Engineer: The target is a PqqD family protein from Sphingobacteriaceae.

Target sequence: MLNITSKIIRNSDKFLSSSLGNEIVMMNTTNGTYIGLNEVSSNIWNYLENERTVGEIIDLLLNDYDVSRENCEPQTVECLEKMEKQGIIVVL

Starting minibinder sequence: SLFVEELNFEEAVDMLKRIIKKVKNKEDMKLLIKELKKMVKKFKKVDDKRIKREIYELAMLIINALREKGGLSEEEEKMVEEYEEELNKFMKEQ

Predicted complex (target, then binder):
């Protein structure tokens, strides 16, 4: 279970990804599966060009979007857990 | 709520096409060429023939889009030609 202090990095070695637009398509080049990220997930992915804590990701989203922390935090955690399950990020 | 989805190849192609349609200026074209470079580099390293073929198809989608959009410099056109040659040469050697 992720918490505010969990550290997140990209699992870059296994994936090809586009860096254009509001959506990202990714290919796991080890097993040949594909993952699509929509606008918000793509922004989270872009924030992870550098290592970030969950709290930092939430802070970045709150700065870029007009949303409350109460609504942002649980959705961000859910998104990151799905990314981890798909193997595109690593929790340190 | 659900912002992360597993896709099949056809869905991934459709999504890449949408991303490509958003390319509007020379800076976007340069980024698309950067994406192509990453695909060619990975293509050379992958051994699985299905994965290799799928990367080839995605790379060719980008190449065809770059040519269709036009406006590439002579240098950029040469780079795209070289990437296409590398892809085709490698596939022929398979």
């Amino acid at each position: 279970m992720l918490n505010i202090t969990s550290k997140i990095i990209r699992n870059s070695d296994k994936f090809l990804s586009s860096s254009l637009g509001n959506e990202i398509v990714m290919m796991n080049t080890t097993n040949g599966t594909y993952i699509g990220l929509n606008e918000v997930s793509s922004n989270i992915w872009n924030y992870l060009e550098n290592e970030r804590t969950v709290g930092e990701i939430i802070d970045l989203l709150l700065n870029d979007y007009d949303v409350s922390r109460e609504n942002c935090e649980p959705q961000t955690v859910e998104c990151l857990e799905k990314m981890e399950k798909q193997g595109i990020i690593v929790v340190l | 709520s659900l912002f992360v989805e597993e896709l099949n190849f056809e869905e991934a192609v459709d999504m890449l096409k949408r991303i490509i349609k958003k390319v509007k200026n020379k800076e976007d074209m340069k980024l698309l060429i950067k994406e192509l470079k990453k695909m060619v580099k990975k293509f050379k390293k992958v051994d699985d023939k299905r994965i290799k073929r799928e990367i080839y198809e995605l790379a060719m989608l980008i190449i065809n889009a770059l040519r269709e959009k036009g406006g590439l410099s002579e240098e950029e056109e040469k780079m795209v030609e070289e990437y296409e040659e590398e892809l085709n040469k490698f596939m022929k050697e398979q």

Analyst: Every structure and binding outcome here is a computed prediction, not a measurement.

Engineer: What does p.Glu5Pro do to the binder?

Analyst: It ranks worse than the starting design, which remains the incumbent. Binder residue 5 sits in a short strand and keeps its backbone hydrogen bond with target Gly36. However, binder Phe3 loses its hydrogen bonds to target Asn38 and Ser41, while binder Val4 picks up target Ile35 and Gln86. Proline's rigid ring may bend the chain away from its neighboring attachments.

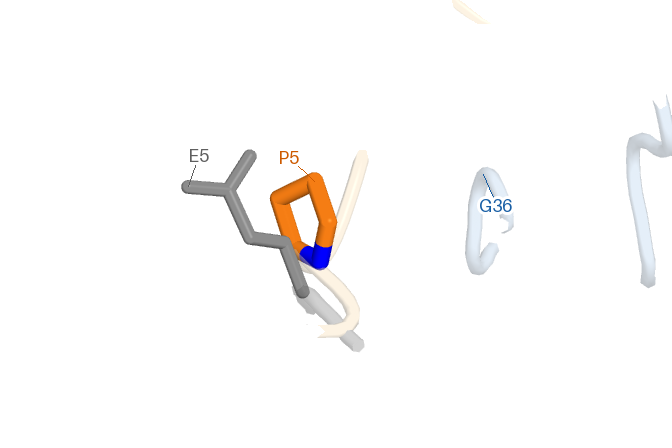
Close-up of p.Glu5Pro beside target Gly36, with the old side chain gray, the new one orange and the target blue. These views use one predicted model apiece and draw its polar contacts as dashes; a bond that most other predictions lack is treated as absent in the text.

Engineer: What about p.Glu6Ile/p.Leu7Arg?

Analyst: Predicted binding is essentially unchanged, so the incumbent stays. Binder position 6 only grazes the target with either side chain. In the following loop, Arg7 gives up leucine's contacts with target Ile35 and Gly36 but still lies against target Tyr34 and keeps the backbone hydrogen bond to it. That bond may matter more than the side chain.

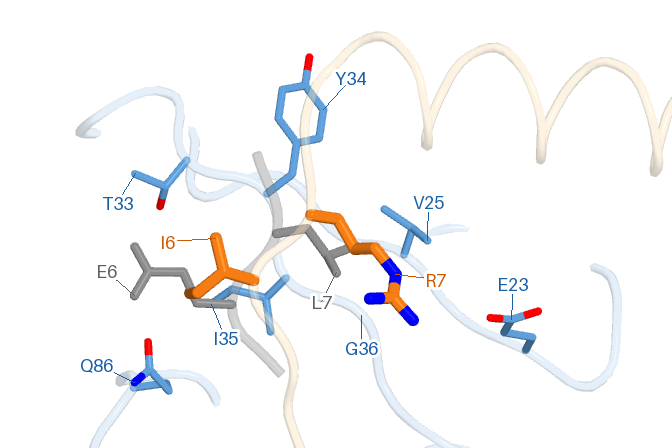
Close-up of p.Glu6Ile/p.Leu7Arg with target Tyr34, Ile35, Gly36 and Gln86.

Engineer: And p.Leu2His/p.Glu6Gly?

Analyst: The pair is expected to hurt and is dropped. Binder position 2 stays marginal, but the pose shifts: Gly6 now forms backbone hydrogen bonds with target Val40 and Ser41, and binder Phe3 leaves target Asn38 and Ser41 for Leu61, Tyr65 and Val67. Flexible glycine might let the strand slip, though neither substitution is tested alone.

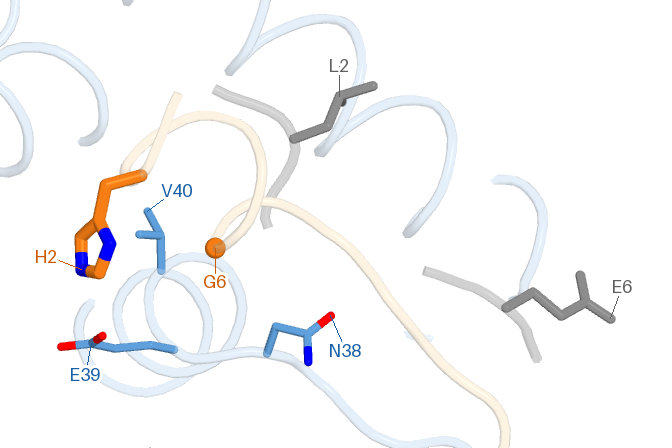
Close-up of p.Leu2His/p.Glu6Gly with target Asn38, Glu39 and Val40, the old binder laid onto the new pose.

Engineer: How does p.Val23Leu/p.Lys42Gly fare?

Analyst: It ranks about level, leaving the incumbent in place. In a binder loop, the longer Leu23 makes fuller contact with target Leu20. In the second helix, Gly42 loses lysine's hydrogen bond to the backbone of target Asp13 and its contacts with target Leu16 and Thr29. Either the lysine contributes little or the two changes offset each other.

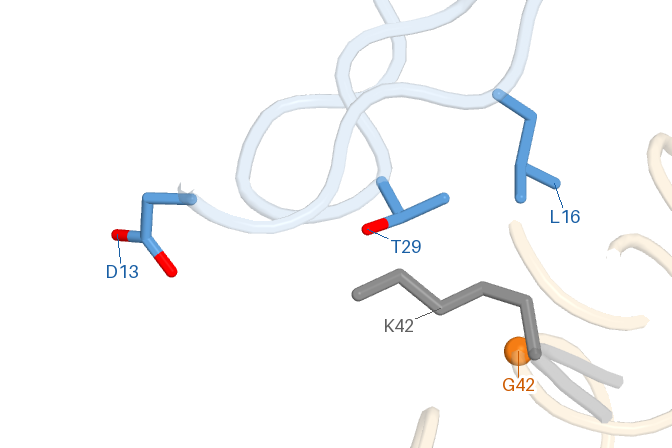
Close-up of p.Lys42Gly with target Asp13, Leu16 and Thr29.

Engineer: What comes of p.Phe9Tyr/p.Glu54Tyr?

Analyst: Predicted binding is reduced, and neither is kept. Tyr9, in the binder's first helix, meets target Tyr34 as phenylalanine does. In the third helix, replacing Glu54 removes a hydrogen bond to that same target tyrosine. The new ring lies against target Met27 and Gly32, and binder Ile51 loses its contact with that methionine. The lost bond and crowding are plausible causes, but the pairing leaves this open.

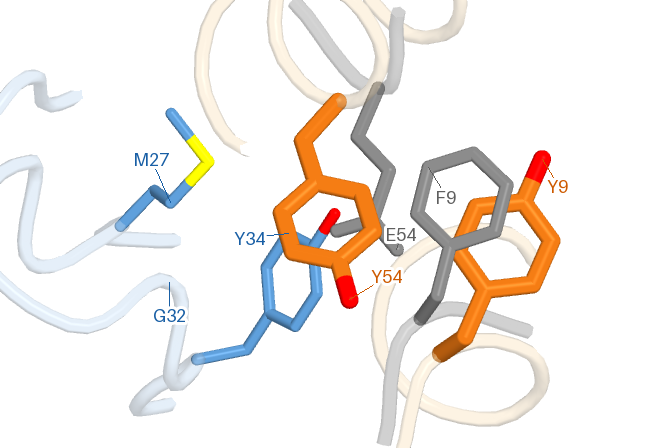
Close-up of p.Phe9Tyr/p.Glu54Tyr with target Met27, Gly32 and Tyr34.

Engineer: What happens with p.Glu6Ala/p.Leu31Ala?

Analyst: Predicted binding hardly moves, and the incumbent holds. Binder position 6 remains peripheral, and Ala31, in the second helix, still reaches target Leu20. A methyl group appears sufficient at both places.

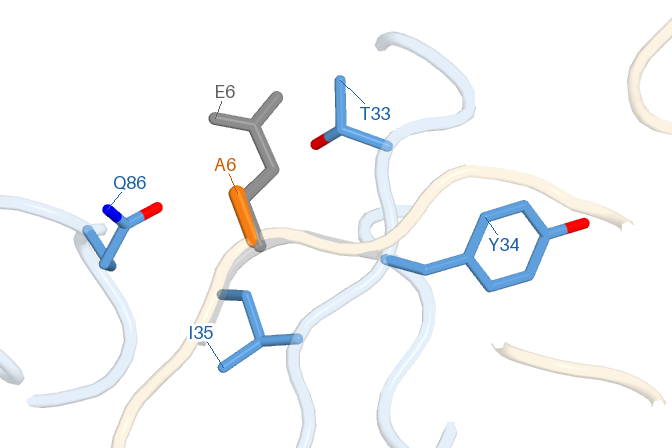
Close-up of p.Glu6Ala with target Thr33, Tyr34, Ile35 and Gln86.

Engineer: What does p.Leu16Gln do?

Analyst: It is computed to be neutral and is not adopted. This residue of the binder's first helix trades hydrophobic contact with target Val25 for a hydrogen bond to target Ser18, which binder Glu35 now also bonds to. The polar gains may balance the lost packing.

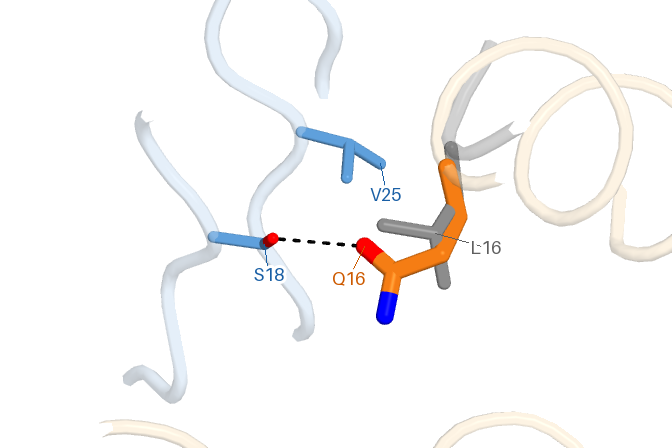
Close-up of p.Leu16Gln with target Ser18 and Val25.

Engineer: And p.Arg18His/p.Leu58Ile?

Analyst: The design ranks about the same, so nothing carries forward. Ile58, in the binder's third helix, preserves leucine's contact with target Tyr34. In the first helix, His18 loses arginine's salt bridge to target Glu23, and binder Lys22 loses its bridge to that glutamate too. Such charge pairs often contribute little when exposed to water, which may apply here.

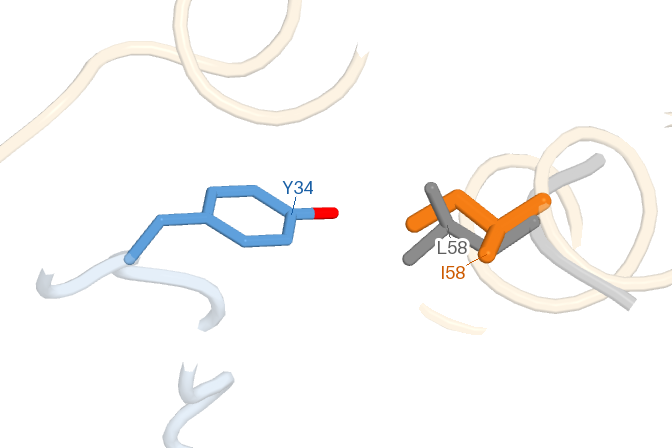
Close-up of p.Leu58Ile with target Tyr34.

Engineer: How about p.Phe9Leu/p.Arg18Asn?

Analyst: Predicted binding is about unchanged, and the incumbent stays. Binder Leu9 still rests against target Tyr34, so an aromatic ring seems unnecessary there. With neutral Asn18 in the binder, both salt bridges to target Glu23 disappear again.

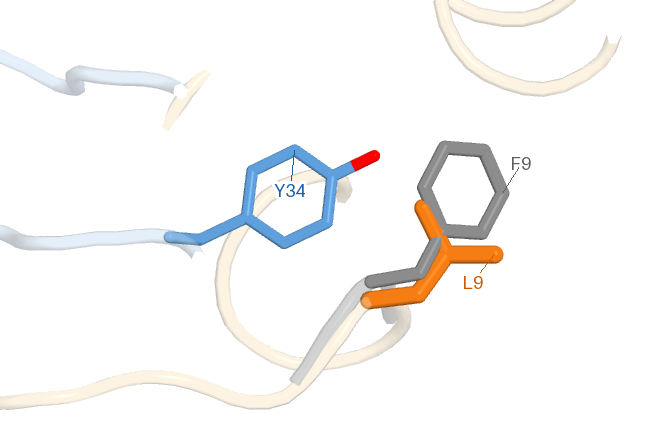
Close-up of p.Phe9Leu with target Tyr34.

Engineer: What does p.Arg18His do alone?

Analyst: It is expected neither to help nor to hurt, and is not kept. The shorter, mostly uncharged histidine only brushes target Glu23, and the bridge from binder Lys22 also goes. With no second substitution to compensate, this is better evidence that those bridges are dispensable.

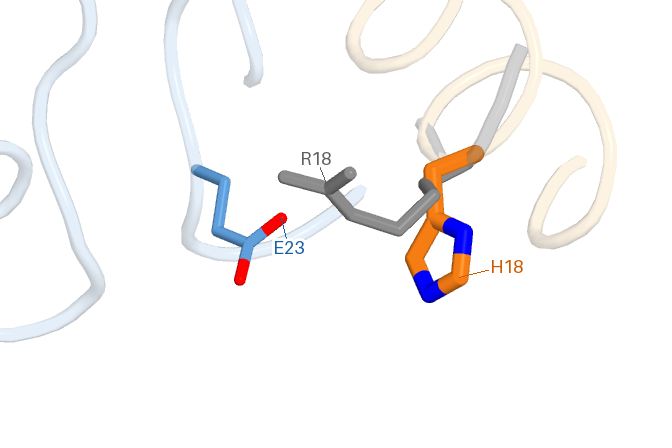
Close-up of p.Arg18His with target Glu23.

Engineer: What is the result of p.Leu2Lys/p.Met15Ile?

Analyst: It ranks far worse and is discarded. The binder adopts a different pose, with Lys2 making no lasting contact. In its first helix, Met15 lies across target Glu23, Ile24, Val25 and Gly36, whereas Ile15 loses target Ile24 and reaches Leu37. Branched isoleucine might fit less easily, or lysine might be unwelcome near target Lys82, which the original leucine grazes. These contacts do not settle the cause.

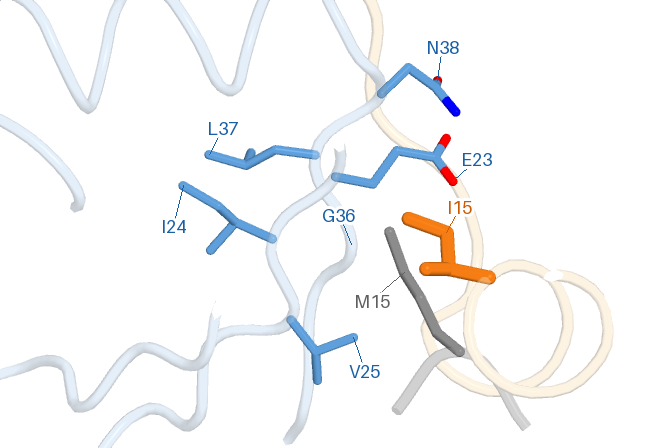
Close-up of p.Met15Ile with target Glu23, Ile24, Val25, Gly36 and Leu37.

Engineer: Where does p.Glu35Ser/p.Ile51His land?

Analyst: It is computed to be unfavorable, so the incumbent stands. In the binder's second helix, Ser35 hydrogen-bonds to target Ser18 but loses glutamate's bonds to target Ser19. In the third helix, His51 retains target Met27 and Gly32 but loses isoleucine's contacts with Thr29 and Asn31. Binder Arg50 also loses its bond to the backbone of target Asn31. A polar ring may fit this loop poorly, although either substitution could be responsible.

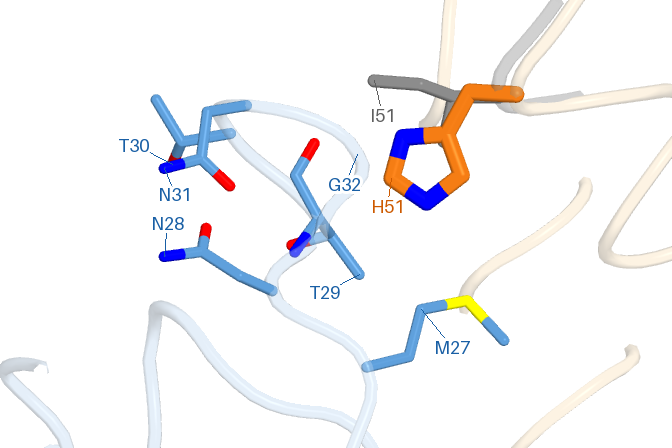
Close-up of p.Ile51His with target Met27, Thr29, Asn31 and Gly32.

Engineer: What about p.Phe3Glu/p.Lys42Glu?

Analyst: Predicted binding is improved, and this design becomes the incumbent. Binder Glu3 keeps the backbone hydrogen bonds to target Asn38 and Ser41 and adds another to Asn38, while binder Leu2 settles against target Ser41 and Ile44. Binder Glu42 exchanges lysine's bond to the target Asp13 backbone for one to Thr29, whose hydroxyl is a natural partner for a carboxylate. Either glutamate, or both, could account for the gain.

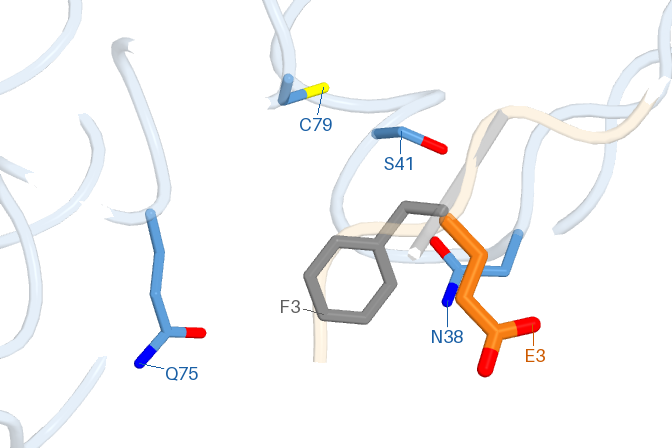
Close-up of p.Phe3Glu with target Asn38, Ser41, Gln75 and Cys79.

Engineer: How does p.Leu16Tyr compare with that?

Analyst: It ranks better and is carried forward. Binder Tyr16 keeps leucine's contact with target Val25 and extends to target Ser18, though binder Leu58 loses touch with target Tyr34. Leucine and glutamine each engage just one of Val25 and Ser18, so a large ring with a polar tip may suit this mixed surface better.

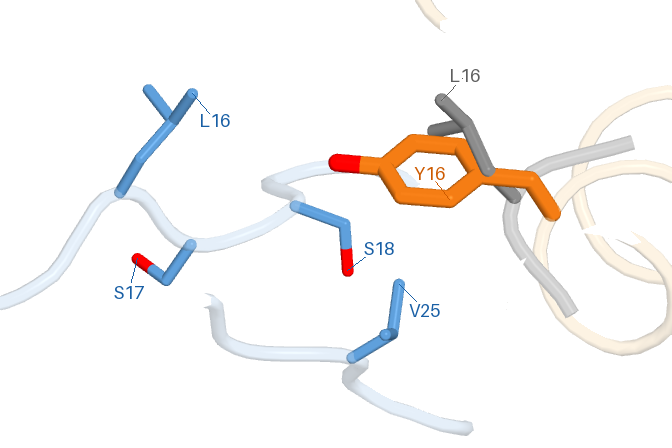
Close-up of p.Leu16Tyr with target Leu16, Ser17, Ser18 and Val25.

Engineer: And p.Leu2Glu/p.Val23Ala?

Analyst: The pair is expected to help, giving a new incumbent, even though both positions lose contact. Binder Leu2 lies against target Val40, Ser41, Ile44, Gln75 and Cys79, whereas Glu2 only skims target Asn38. Binder Ala23 mostly withdraws from target Leu20. Meanwhile, binder Glu3 gives up its extra bond to target Asn38, moves against Cys79 and forms a salt bridge with Lys82. That rearrangement may explain the gain, but neither substitution can be credited alone.

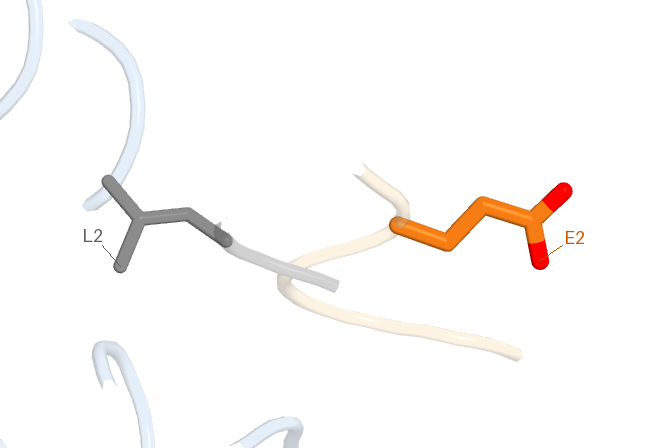
Close-up of p.Leu2Glu, the old binder laid onto the new pose, with no target residue near enough to draw.

Engineer: What does p.Leu31Phe do?

Analyst: It ranks worse than the incumbent and is left out. Binder Leu31 only grazes target Ser19 and Leu20, while phenylalanine presses against both. Binder Glu35 and Lys38 also gain hydrogen bonds to target Ser18 and the Ser17 backbone, respectively. Added contacts do not explain the decline. Since alanine is tolerated here in an earlier design, the ring may simply be too bulky.

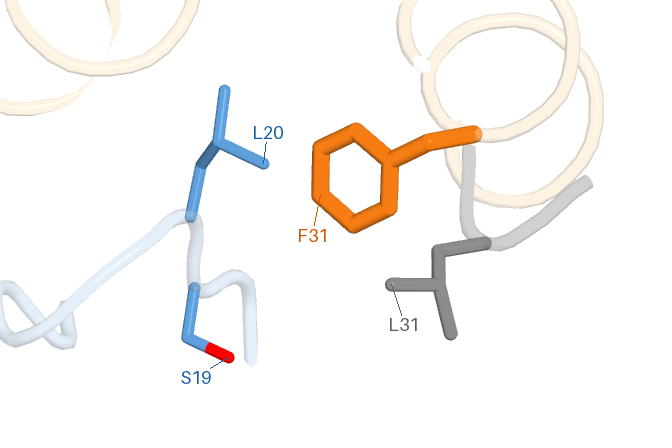
Close-up of p.Leu31Phe with target Ser19 and Leu20.

Engineer: How does p.Met15Val/p.Phe43Ala fare?

Analyst: Predicted binding stays about the same, and so does the incumbent. Binder Val15 keeps target Glu23 and Val25 but no longer reaches Ile24 or Gly36. Position 43, in the binder's second helix, makes no consistent target contact either way. Valine is branched like isoleucine, so branching alone is unlikely to explain the large drop with p.Leu2Lys/p.Met15Ile.

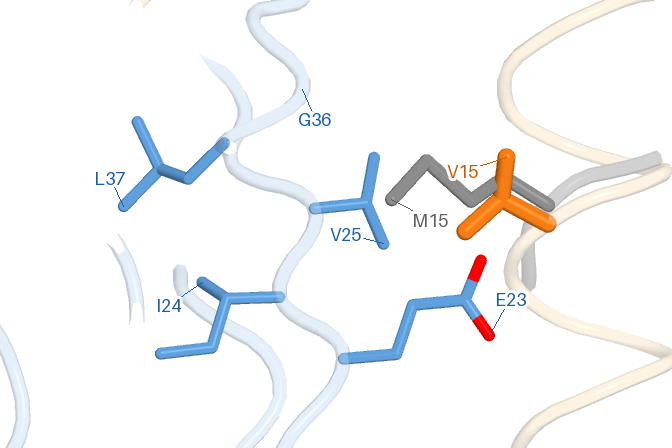
Close-up of p.Met15Val with target Glu23, Ile24, Val25 and Gly36.

Engineer: What about p.Asn8Thr?

Analyst: It is computed to make little difference and is not retained. Both small polar side chains only skirt target Tyr34 from a binder loop, so there is probably little to gain or lose.

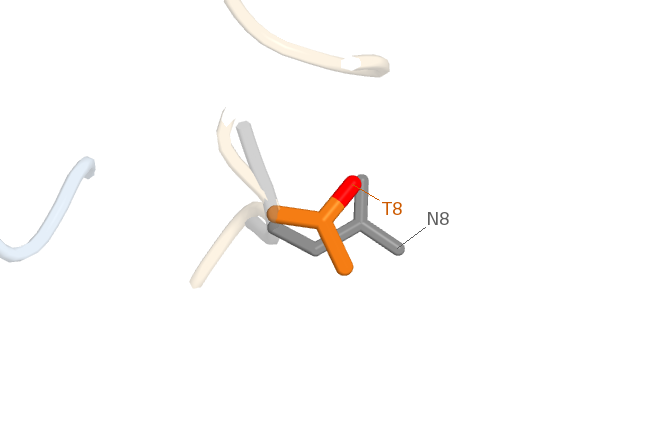
Close-up of p.Asn8Thr, with no target residue near enough to draw.

Engineer: And p.Asp14Asn/p.Met15Val?

Analyst: This design ranks about even with the incumbent, which stays. Binder position 14, in the first helix, has no stable target partner with or without its charge. Binder Val15 again keeps only target Glu23 and Val25, and binder Glu42 and Ile55 lose contact with target Leu16. Those contacts appear expendable in this setting.

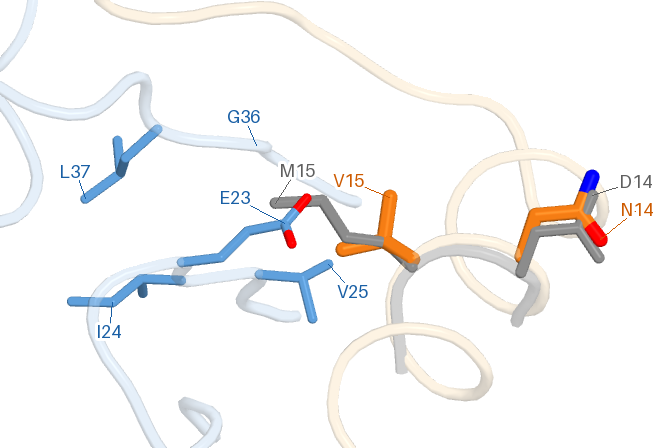
Close-up of p.Asp14Asn/p.Met15Val with target Glu23, Ile24, Val25 and Gly36.

Engineer: Which design is best overall?

Analyst: The one carrying p.Leu2Glu/p.Phe3Glu/p.Leu16Tyr/p.Val23Ala/p.Lys42Glu. It ranks far better than the start, and its interface is predicted with confidence.

Its sequence: SEEVEELNFEEAVDMYKRIIKKAKNKEDMKLLIKELKKMVKEFKKVDDKRIKREIYELAMLIINALREKGGLSEEEEKMVEEYEEELNKFMKEQ

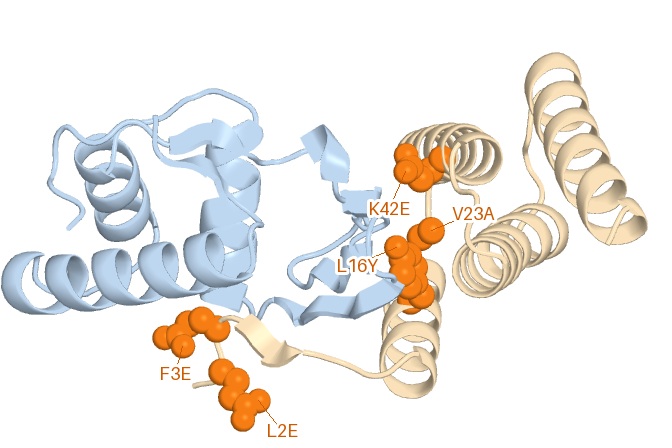
The whole final complex, with the target pale blue, the binder pale orange and the side chains that differ from the start as orange spheres.

Engineer: So what does this target want from a binder?

Analyst: The predictions favor an extended segment in which binder residues 3, 5 and 7 pair through their backbones with target Asn38, Gly36 and Tyr34. Hydrophobic side chains fill in around it: binder Val4 against target Leu37 and Met83, binder Phe9 and Ala12 against target Tyr34, binder Met15 against target Val25, and binder Ile51 and Ile55 against target Met27. Leucine at binder position 9 and valine at 15 are tolerated.

The clearest single gain is tyrosine at binder position 16, over target Val25. Glutamates at binder positions 2, 3 and 42 and alanine at 23 are favored as parts of paired substitutions, with Glu3 meeting target Lys82 and Glu42 bonding to target Thr29. The best design also keeps binder Glu54 bonded to target Tyr34, whereas salt bridges to target Glu23 appear optional.

The predictions argue against proline at binder position 5 and phenylalanine at 31. They also disfavor p.Leu2His/p.Glu6Gly, p.Phe9Tyr/p.Glu54Tyr, p.Glu35Ser/p.Ile51His and especially p.Leu2Lys/p.Met15Ile, each only as a pair. Overall, they favor preserving the backbone pairing and matching side chains to the local surface over simply adding contacts.